# A nanobody on the surface of ribonuclease VapC

The surface this nanobody covers on ribonuclease VapC, from Acidimicrobiales, is largely nonpolar. It brings together the end of a helix and the loop that follows it, the end of a second helix, and residues near both termini of the chain.

Target sequence: MAGLIVVDASALIAYLDAEDTHHDDAMPSLIAVDRFVVHPVTLAEVLVHPVRRGTEMDVRNTLTTIGLHESPMTIDPVSLARLRVETGLKMPDTLVLATAIWHDAAVLAFDARLRAAAASRGLLAGSI

Starting nanobody: EVQLVESGGGLVQAGGSLRLSCVASGITSLPNTMAWYRQPPGNERDWVATIKGEKTYYADSVKGRFTVSRDNAKNTLYLQMNSLEPEDTATYYCWDGTRFIWGQGTLVTVSS

In silico complex, binder last:
Amino acid sequence: MAGLIVVDASALIAYLDAEDTHHDDAMPSLIAVDRFVVHPVTLAEVLVHPVRRGTEMDVRNTLTTIGLHESPMTIDPVSLARLRVETGLKMPDTLVLATAIWHDAAVLAFDARLRAAAASRGLLAGSI
Amino acid sequence: EVQLVESGGGLVQAGGSLRLSCVASGITSLPNTMAWYRQPPGNERDWVATIKGEKTYYADSVKGRFTVSRDNAKNTLYLQMNSLEPEDTATYYCWDGTRFIWGQGTLVTVSS
């Protein structure tokens, strides 16, 4: 994996919230890479709470400043459904894994099931 | 081939200072994002500091004592370590956040 990670919603949320139990793992990993990739639908998931608070543009700018790039991957419903069946993941995590497969990129995530599915495909990010 | 080579480690008494250097070879300019990590004996590698463009970030345990900086003309990343404590004893590694490349490490030992 030549310098690219795909990040799930919980890792982004952990970065943004200094009191999150995963903040001390997420923050260094995200700021130590020049860029990372998030699918627009995964980013939308992260932005739901900020939208309720009116802070969505500040959050998006913060993430962009540290290196967020939005994935251009179009969703193929059949391929995504097959991946969900194969892995047993919930749909948001299935999308993260699909994004990582499409980019040939490592997954940064804390959820054990998503981590295991990424690891079985050689796509789990090591400690940064 | 791109390589990162750290230097400046050694034995220092608590309260002392050291400056670590990381020279990047095989490239014409330092990447935008570089970091220092450290691995205490028998423990996992811990993040210490990041420089990203002109911004710097520090682990809470080193904030106010350590300063990351760079000299682009020399392709060198620095870590100035002041007020050293025995808990700072570790092998310090340079990290290229664009290419995901580690340096070889330099040992810092802080004695009481």
């Amino acid at each position: 994996m030549a310098g690219l990670i795909v990040v799930d919603a919980s890792a982004l949320i952990a970065y943004l919230d200094a009191e999150d139990t995963h903040h001390d793992d997420a923050m260094p990993s995200l700021i130590a890479v020049d860029r990372f990739v998030v699918h627009p639908v995964t980013l939308a998931e992260v932005l739901v709470h900020p939208v309720r608070r009116g802070t969505e543009m500040d959050v998006r700018n913060t993430l962009t400043t540290i290196g967020l790039h939005e994935s251009p991957m179009t969703i193929d419903p059949v391929s995504l459904a097959r991946l969900r069946v194969e892995t047993g993941l919930k749909m948001p995590d299935t999308l993260v894994l699909a994004t990582a497969i499409w980019h040939d990129a490592a997954v940064l995530a804390f959820d054990a099931r998503l981590r295991a599915a990424a690891a079985s495909r050689g796509l789990l990010a090591g400690s940064i | 081939e791109v390589q990162l080579v750290e230097s400046g480690g050694g034995l220092v008494q608590a309260g002392g200072s050291l400056r670590l250097s990381c020279v990047a070879s095989g490239i014409t300019s330092l990447p935008n994002t570089m970091a220092w990590y450290r691995q205490p004996p028998g423990n996992e590698r811990d993040w210490v500091a990041t420089i990203k463009g002109e911004k710097t970030y520090y682990a809470d345990s080193v904030k106010g004592r350590f300063t990351v900086s760079r000299d682009n003309a020399k392709n060198t990343l620095y870590l100035q370590m002041n007020s050293l404590e025995p808990e700072d004893t570790a092998t310090y590694y340079c990290w290229d956040g664009t290419r995901f490349i580690w340096g070889q490490g330099t040992l810092v030992t802080v004695s009481s």

Residues are numbered sequentially along each chain, not by an antibody convention. All structures and changes in binding described here are computed, and none comes from a laboratory measurement.

At the start, the nanobody's CDR1 meets the target's Ala32, Val33 and Asp34, while CDR2 gathers around Ile31. CDR3 reaches Gly3, Ile5 and the Ala32–Asp34 stretch. The framework takes part too, with its Trp47 on the target's Met27, Pro28 and Ile31, and its Tyr37 and Trp102 on the target's Ile128. Every swap is in the nanobody, and each candidate is built from and compared with the best design so far.

## CDR2 and the target's Ile31

What happens when K52I/Y57Q puts a branched hydrocarbon and an amide into CDR2? Predicted binding is much weaker. The binder's Lys52 and Tyr57 both rest against the target's Ile31, and the lysine also hydrogen-bonds to the backbone of Val33 and Ile66. Isoleucine cannot make those bonds, and glutamine has no ring to lay on Ile31. Either loss could matter, but the candidate has no reliable placement in which to check.

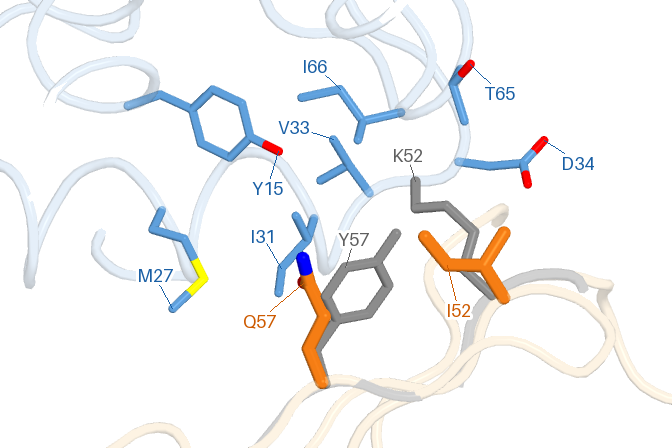
K52I/Y57Q overlaid on the earlier pose near Ile31, Val33 and Ile66, with old side chains gray, new ones orange and target residues blue. Dashes in these pictures mark polar contacts in a single prediction; a bond that most other predictions lack is treated as absent in the text.

How does K52M/Y57K fare, with the positive charge moved along CDR2? The modelled interaction again gets far weaker, and no clear binding arrangement emerges. Methionine resembles lysine's long stem but lacks the amino group that bonds to the target's backbone. Meanwhile, a charged chain replaces the ring beside the nonpolar Ile31.

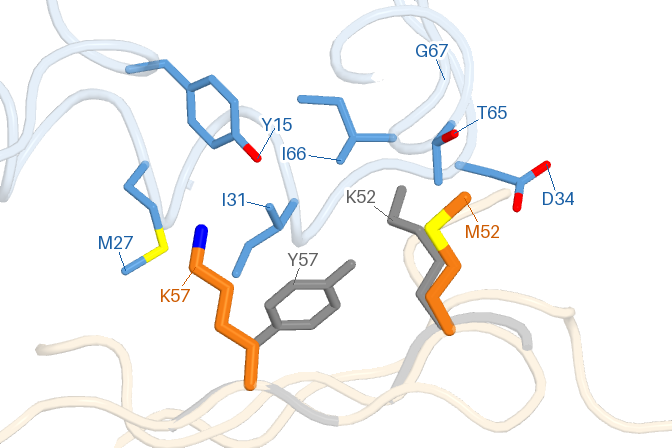
K52M/Y57K overlaid on the earlier pose, with the target's Ile31, Thr65 and Ile66.

What does a more hydrophobic CDR2 do, as in T50I/K52F? It is predicted to diminish binding sharply. The binder's Thr50 already sits against the target's Ile31, so a larger group may crowd it, and phenylalanine cannot supply Lys52's hydrogen bonds. The new contacts are uncertain, but the result suggests that adding nonpolar surface is not enough, even beside an isoleucine.

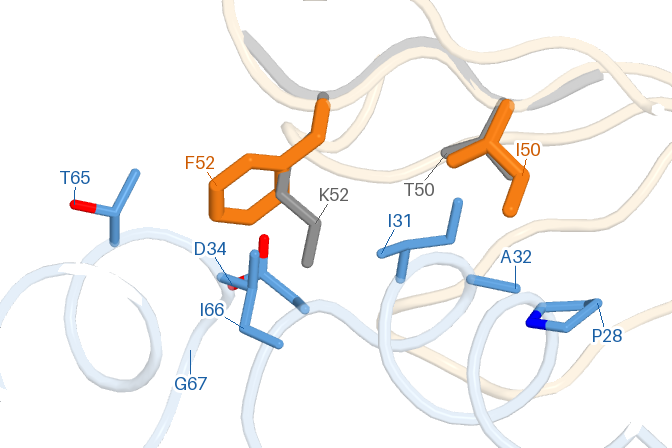
T50I/K52F superposed on the earlier pose beside the target's Pro28, Ile31 and Ile66.

## Around the target's Ala32 to Asp34

What comes of T33V/F100Q, which makes CDR1 less polar and CDR3 more so? The predicted effect is strongly negative, leaving no dependable model of the complex. The binder's Thr33 lies along the target's Ala32, Val33 and Asp34 and hydrogen-bonds to the aspartate. Valine has its shape without its hydroxyl. The binder's Phe100 covers Gly3, Ile5 and Val33, a nonpolar patch that glutamine probably suits poorly.

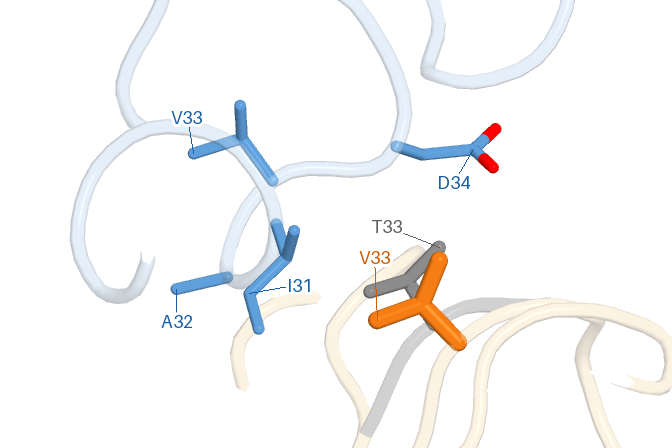
T33V beside the target's Ala32, Val33 and Asp34.

And Y57K/G97N, with a lysine in CDR2 and an amide in CDR3? This pair is predicted to destabilize the complex greatly. Originally, the binder's Tyr57 touches the target's Ile31, and Gly97 makes a backbone-to-backbone hydrogen bond with Asp34. Now the nanobody sits differently: Lys57 forms a salt bridge with the target's Asp25, while Asn97 hydrogen-bonds to Tyr15 and leans on Tyr15 and Met27. Such contacts look attractive individually, but they evidently do not make up for the arrangement they replace.

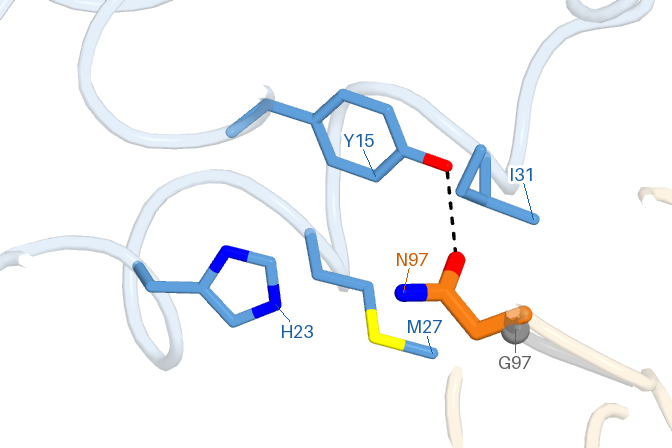
G97N near the target's Tyr15 and Met27, with the old binder overlaid on the new pose.

Is there room for two leucines, A35L/T50L, in CDR1 and CDR2? Predicted binding drops steeply. The binder's Ala35 only grazes the target's Ala32, which can look like a gap waiting to be filled, and Thr50 meets Ile31. Yet a light contact need not mean spare space. Crowding at either position is plausible, though the candidate cannot be placed well enough to show it.

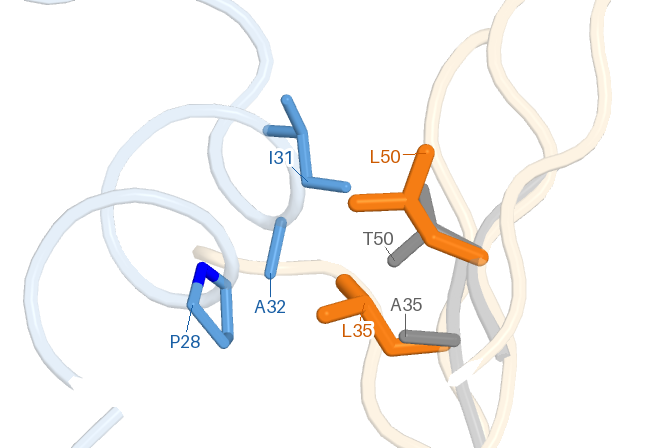
A35L/T50L overlaid on the earlier pose, facing the target's Pro28, Ile31 and Ala32.

What about A35W/T98K, a large ring in CDR1 and a positive charge in CDR3? The modelled interaction becomes much weaker. The binder's Thr98 just brushes the target's Gly3 and Asp34, so a lysine might pair with the aspartate, but no trustworthy structure supports that idea. Tryptophan is far bulkier than the alanine next to the target's Ala32, and may obstruct close approach.

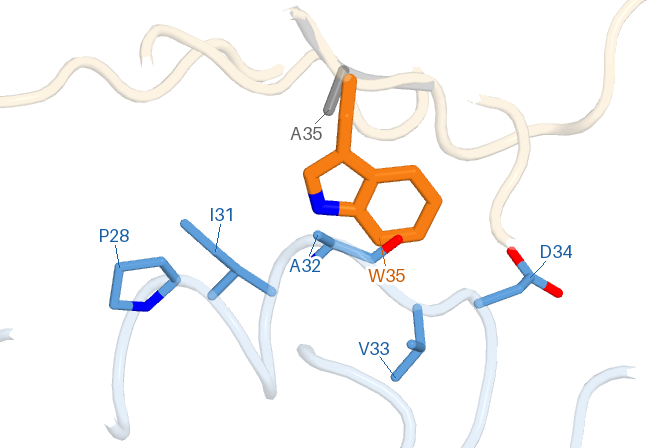
A35W superposed on the earlier pose by the target's Ile31, Ala32 and Val33.

How do two longer polar side chains in CDR1, N32Q/T33E, affect the complex? They are predicted to destabilize it severely, and its geometry becomes uncertain. The binder's Asn32 and Thr33 both hydrogen-bond to the target's Asp34. Glutamine moves the amide one carbon farther out, and glutamate brings a negative charge toward another negative charge. Altered reach and repulsion are both reasonable explanations.

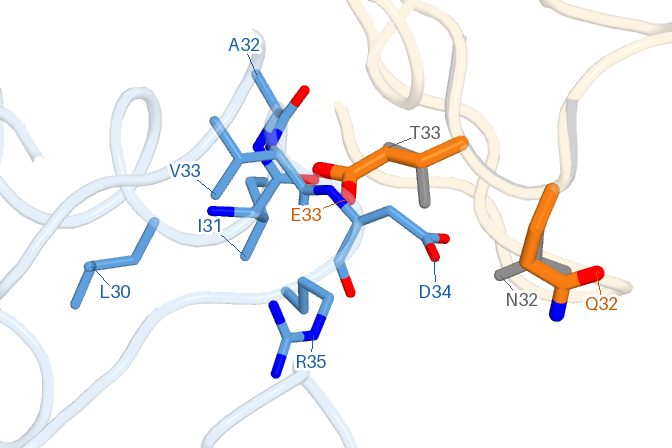
N32Q/T33E overlaid on the earlier pose, with the target's Val33, Asp34 and Arg35.

## CDR2 at the second helix, and CDR3

What follows from K55M/T98S, which removes a charge from CDR2 and a methyl group from CDR3? Predicted binding is stronger, and this candidate becomes the best design so far. Where the binder's Lys55 hardly reaches the target's Thr65, Met55 settles against it, perhaps because an uncharged chain is easier to shield from water. Ser98 stays as marginal to Gly3 and Asp34 as the threonine was. The binder's Lys52 also gains a hydrogen bond to the backbone of Ile31. The contacts point toward CDR2, although neither swap is tested alone.

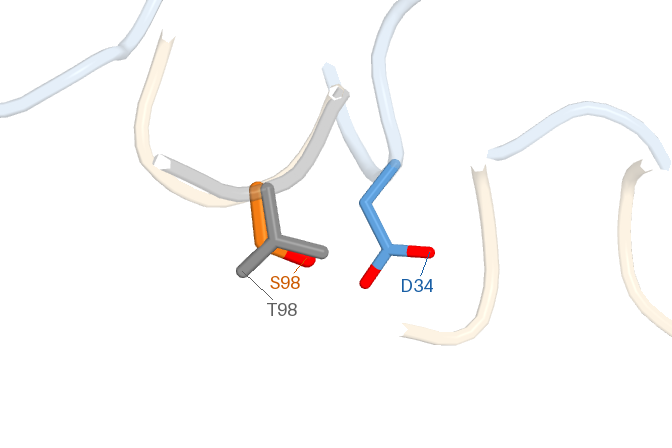
T98S next to the target's Asp34.

With Met55 and Ser98 carried forward, what is the effect of K52R/F100Q? It is predicted to be heavily negative, with no convincing placement on the target. In the best design so far, Lys52 bonds to the target's backbone at Ile31, Val33 and Ile66, and Phe100 touches Gly3, Leu4, Ile5, Val33 and Ile128. Arginine keeps the charge, but its broad, flat tip may fit differently. Because F100Q also appears in an earlier, much weaker candidate, arginine cannot be singled out.

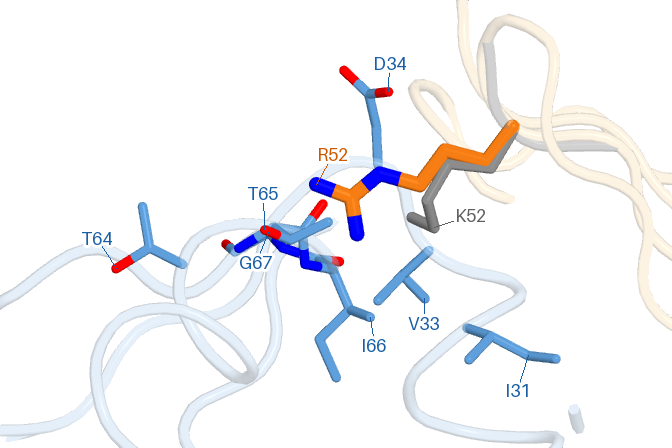
K52R overlaid on the earlier pose among the target's Ile31, Val33 and Ile66.

How does Y57W/S98T do, enlarging a CDR2 ring and restoring the CDR3 threonine? It is predicted to boost binding, making it the best design so far, with Met55, Trp57 and Thr98 carried forward. The binder's Tyr57 contacts the target's Ile31, whereas Trp57 spans both Ile31 and Ile66. Its fused rings offer a broad face well suited to two neighboring hydrophobic side chains. Position 98 still only skims Gly3 and Asp34, so the tryptophan is the likelier contributor.

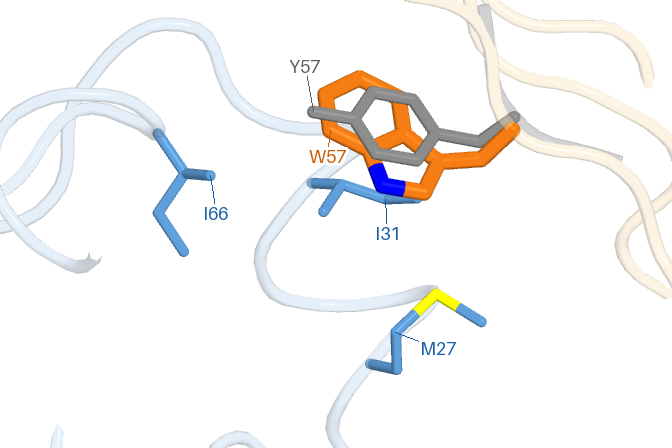
Y57W with the target's Met27, Ile31 and Ile66.

What if W57F/W95Y gives CDR2 and CDR3 single rings in place of tryptophans? The modelled interaction gets weaker. The binder's Phe57 keeps the target's Ile31 but loses Ile66. Its Trp95 touches Ala32 and Ile128 and hydrogen-bonds to the Ala32 backbone, whereas Tyr95 retains only the packing against Ala32. The framework's Tyr37 also stops packing against Ile128. The smaller rings appear to hold the central contacts while giving up the outer ones.

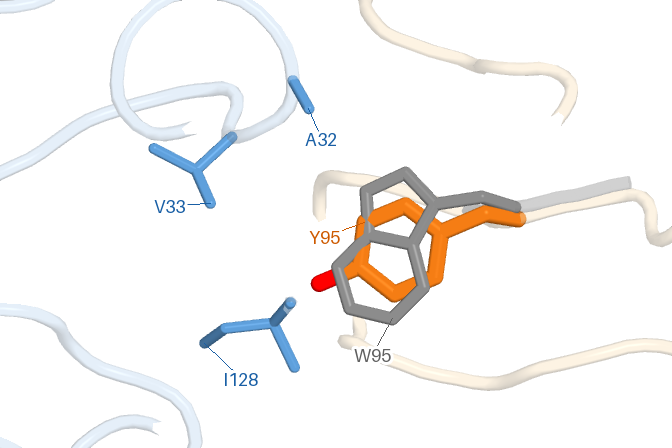
W95Y near the target's Ala32, Val33 and Ile128.

Where does W57G/F100I, with neither position aromatic, leave the design? Its predicted binding is far weaker, and its position on the target is unresolved. Glycine removes the whole side chain that bridges the target's Ile31 and Ile66. Isoleucine keeps position 100 hydrophobic, but may not cover Gly3, Ile5 and Val33 as phenylalanine's flat ring does.

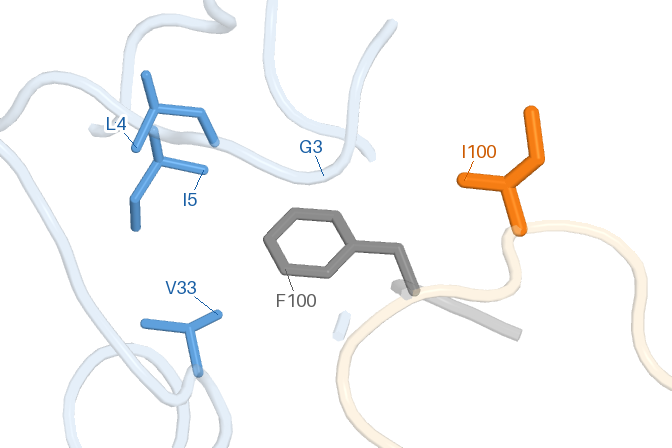
F100I superposed on the earlier pose by the target's Gly3, Leu4, Ile5 and Val33.

## The three CDRs along the target's helices and loop

What happens with T50V/G97T, two small, branched side chains in CDR2 and CDR3? The complex is predicted to be much less stable, with no well-defined orientation. Valine preserves the size of the binder's Thr50 beside the target's Ile31 but removes its hydroxyl. Gly97 bonds to Asp34 through its backbone, and a side chain there could hinder that approach or restrict the loop's shape.

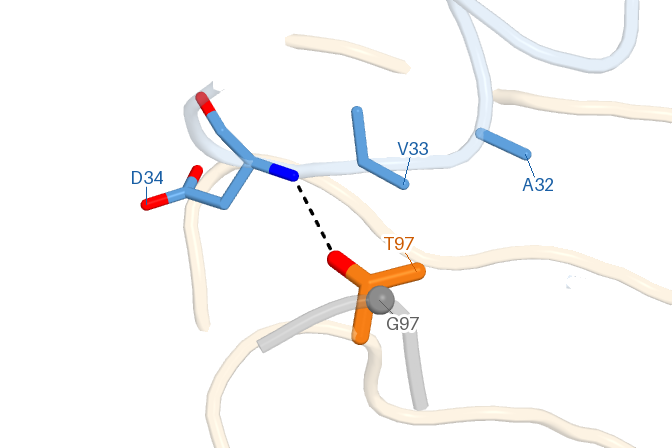
G97T alongside the target's Ala32, Val33 and Asp34.

How do the aliphatic swaps T33V/F100L work out in CDR1 and CDR3? They are predicted to diminish binding greatly, and the new contacts cannot be read with confidence. Valine again lacks the hydroxyl that the binder's Thr33 offers the target's Asp34. Leucine stays nonpolar but presents no ring to Gly3, Ile5 and Val33. The loss could come from either swap or both.

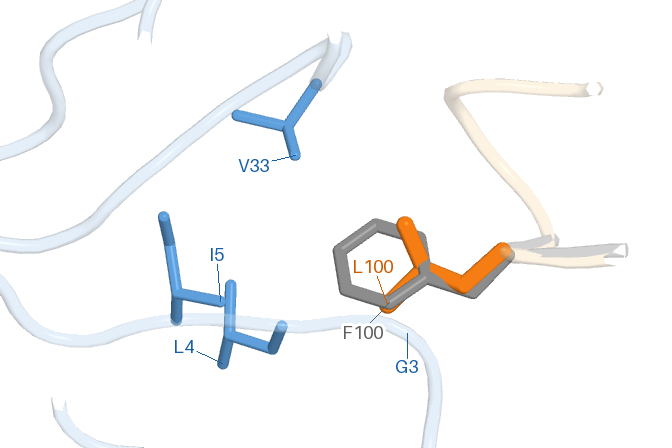
F100L overlaid on the earlier pose, with the target's Gly3, Ile5 and Val33.

What about T50S/G97P, trimming CDR2 and stiffening CDR3? The modelled interaction weakens drastically and has no reliable geometry. Serine keeps the hydroxyl but offers the target's Ile31 less surface. Proline restricts the backbone and has no amide hydrogen, which could disrupt the bond that the binder's Gly97 makes with Asp34. As with asparagine and threonine, it may simply not fit where glycine does.

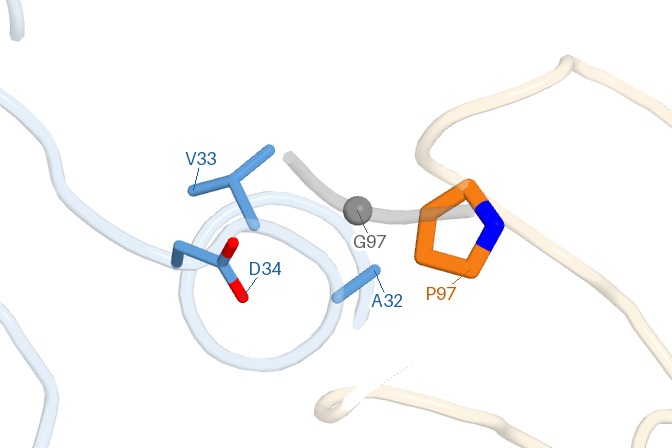
G97P beside the target's Ala32, Val33 and Asp34.

How does CDR2 respond to the shorter side chains of M55N/W57L? The predicted effect is strongly negative, and no clear docking arrangement remains. The binder's Met55 lies against the target's Thr65, and Trp57 against Ile31 and Ile66. Asparagine is more polar and reaches less far, while leucine has much less surface than tryptophan. Together they probably loosen the contact with both helices.

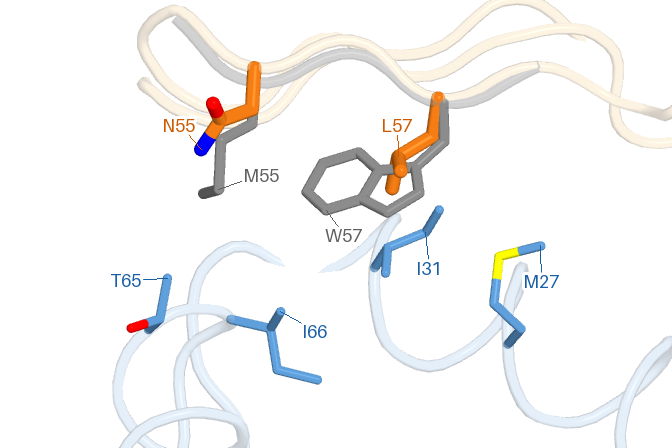
M55N/W57L superposed on the earlier pose near the target's Ile31, Thr65 and Ile66.

## What the VapC surface asks of a binder

The best design overall differs from the start only by K55M/Y57W, since position 98 returns to threonine. Its predicted binding is much stronger than the starting nanobody's, and its interface is modelled with confidence.

Final nanobody: EVQLVESGGGLVQAGGSLRLSCVASGITSLPNTMAWYRQPPGNERDWVATIKGEMTWYADSVKGRFTVSRDNAKNTLYLQMNSLEPEDTATYYCWDGTRFIWGQGTLVTVSS

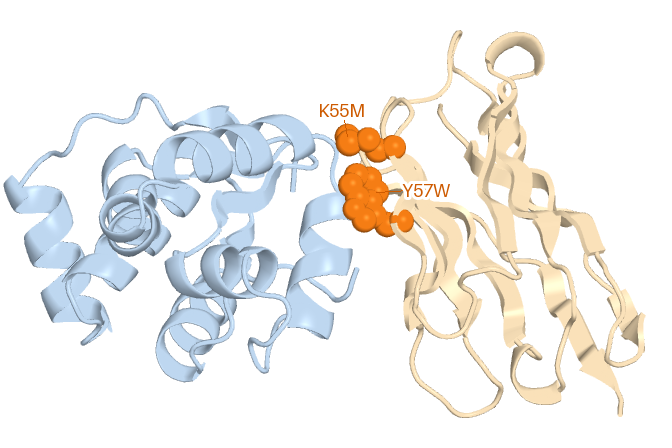
The whole final complex, with the target pale blue, the binder pale orange and the side chains that differ from the start as orange spheres.

The predictions favor broad nonpolar coverage of the target's helices: tryptophan at binder position 57 across Ile31 and Ile66, methionine at 55 against Thr65, and the original Trp47 and Thr50 around Ile31. They also favor keeping the binder's Phe100 over Gly3, Ile5 and Val33, and Trp95 between Ala32 and Ile128, with Tyr37 and Trp102 also meeting Ile128.

The polar contacts appear to need precise geometry. The favored designs keep Lys52 bonding to the target's backbone, and Asn32, Thr33 and the Gly97 backbone bonding to Asp34. Position 98 accepts serine or threonine.

Since all swaps come in pairs, the cautions for single positions are inferences. The predictions argue against bulk at binder position 35, any side chain at 97, a negative charge facing the target's Asp34, loss of the rings at 57 or 100, and replacing Thr50 or Lys52, even with similar residues. They favor preserving this hydrogen-bonded center and extending the nonpolar contact toward the target's Thr65 and Ile66.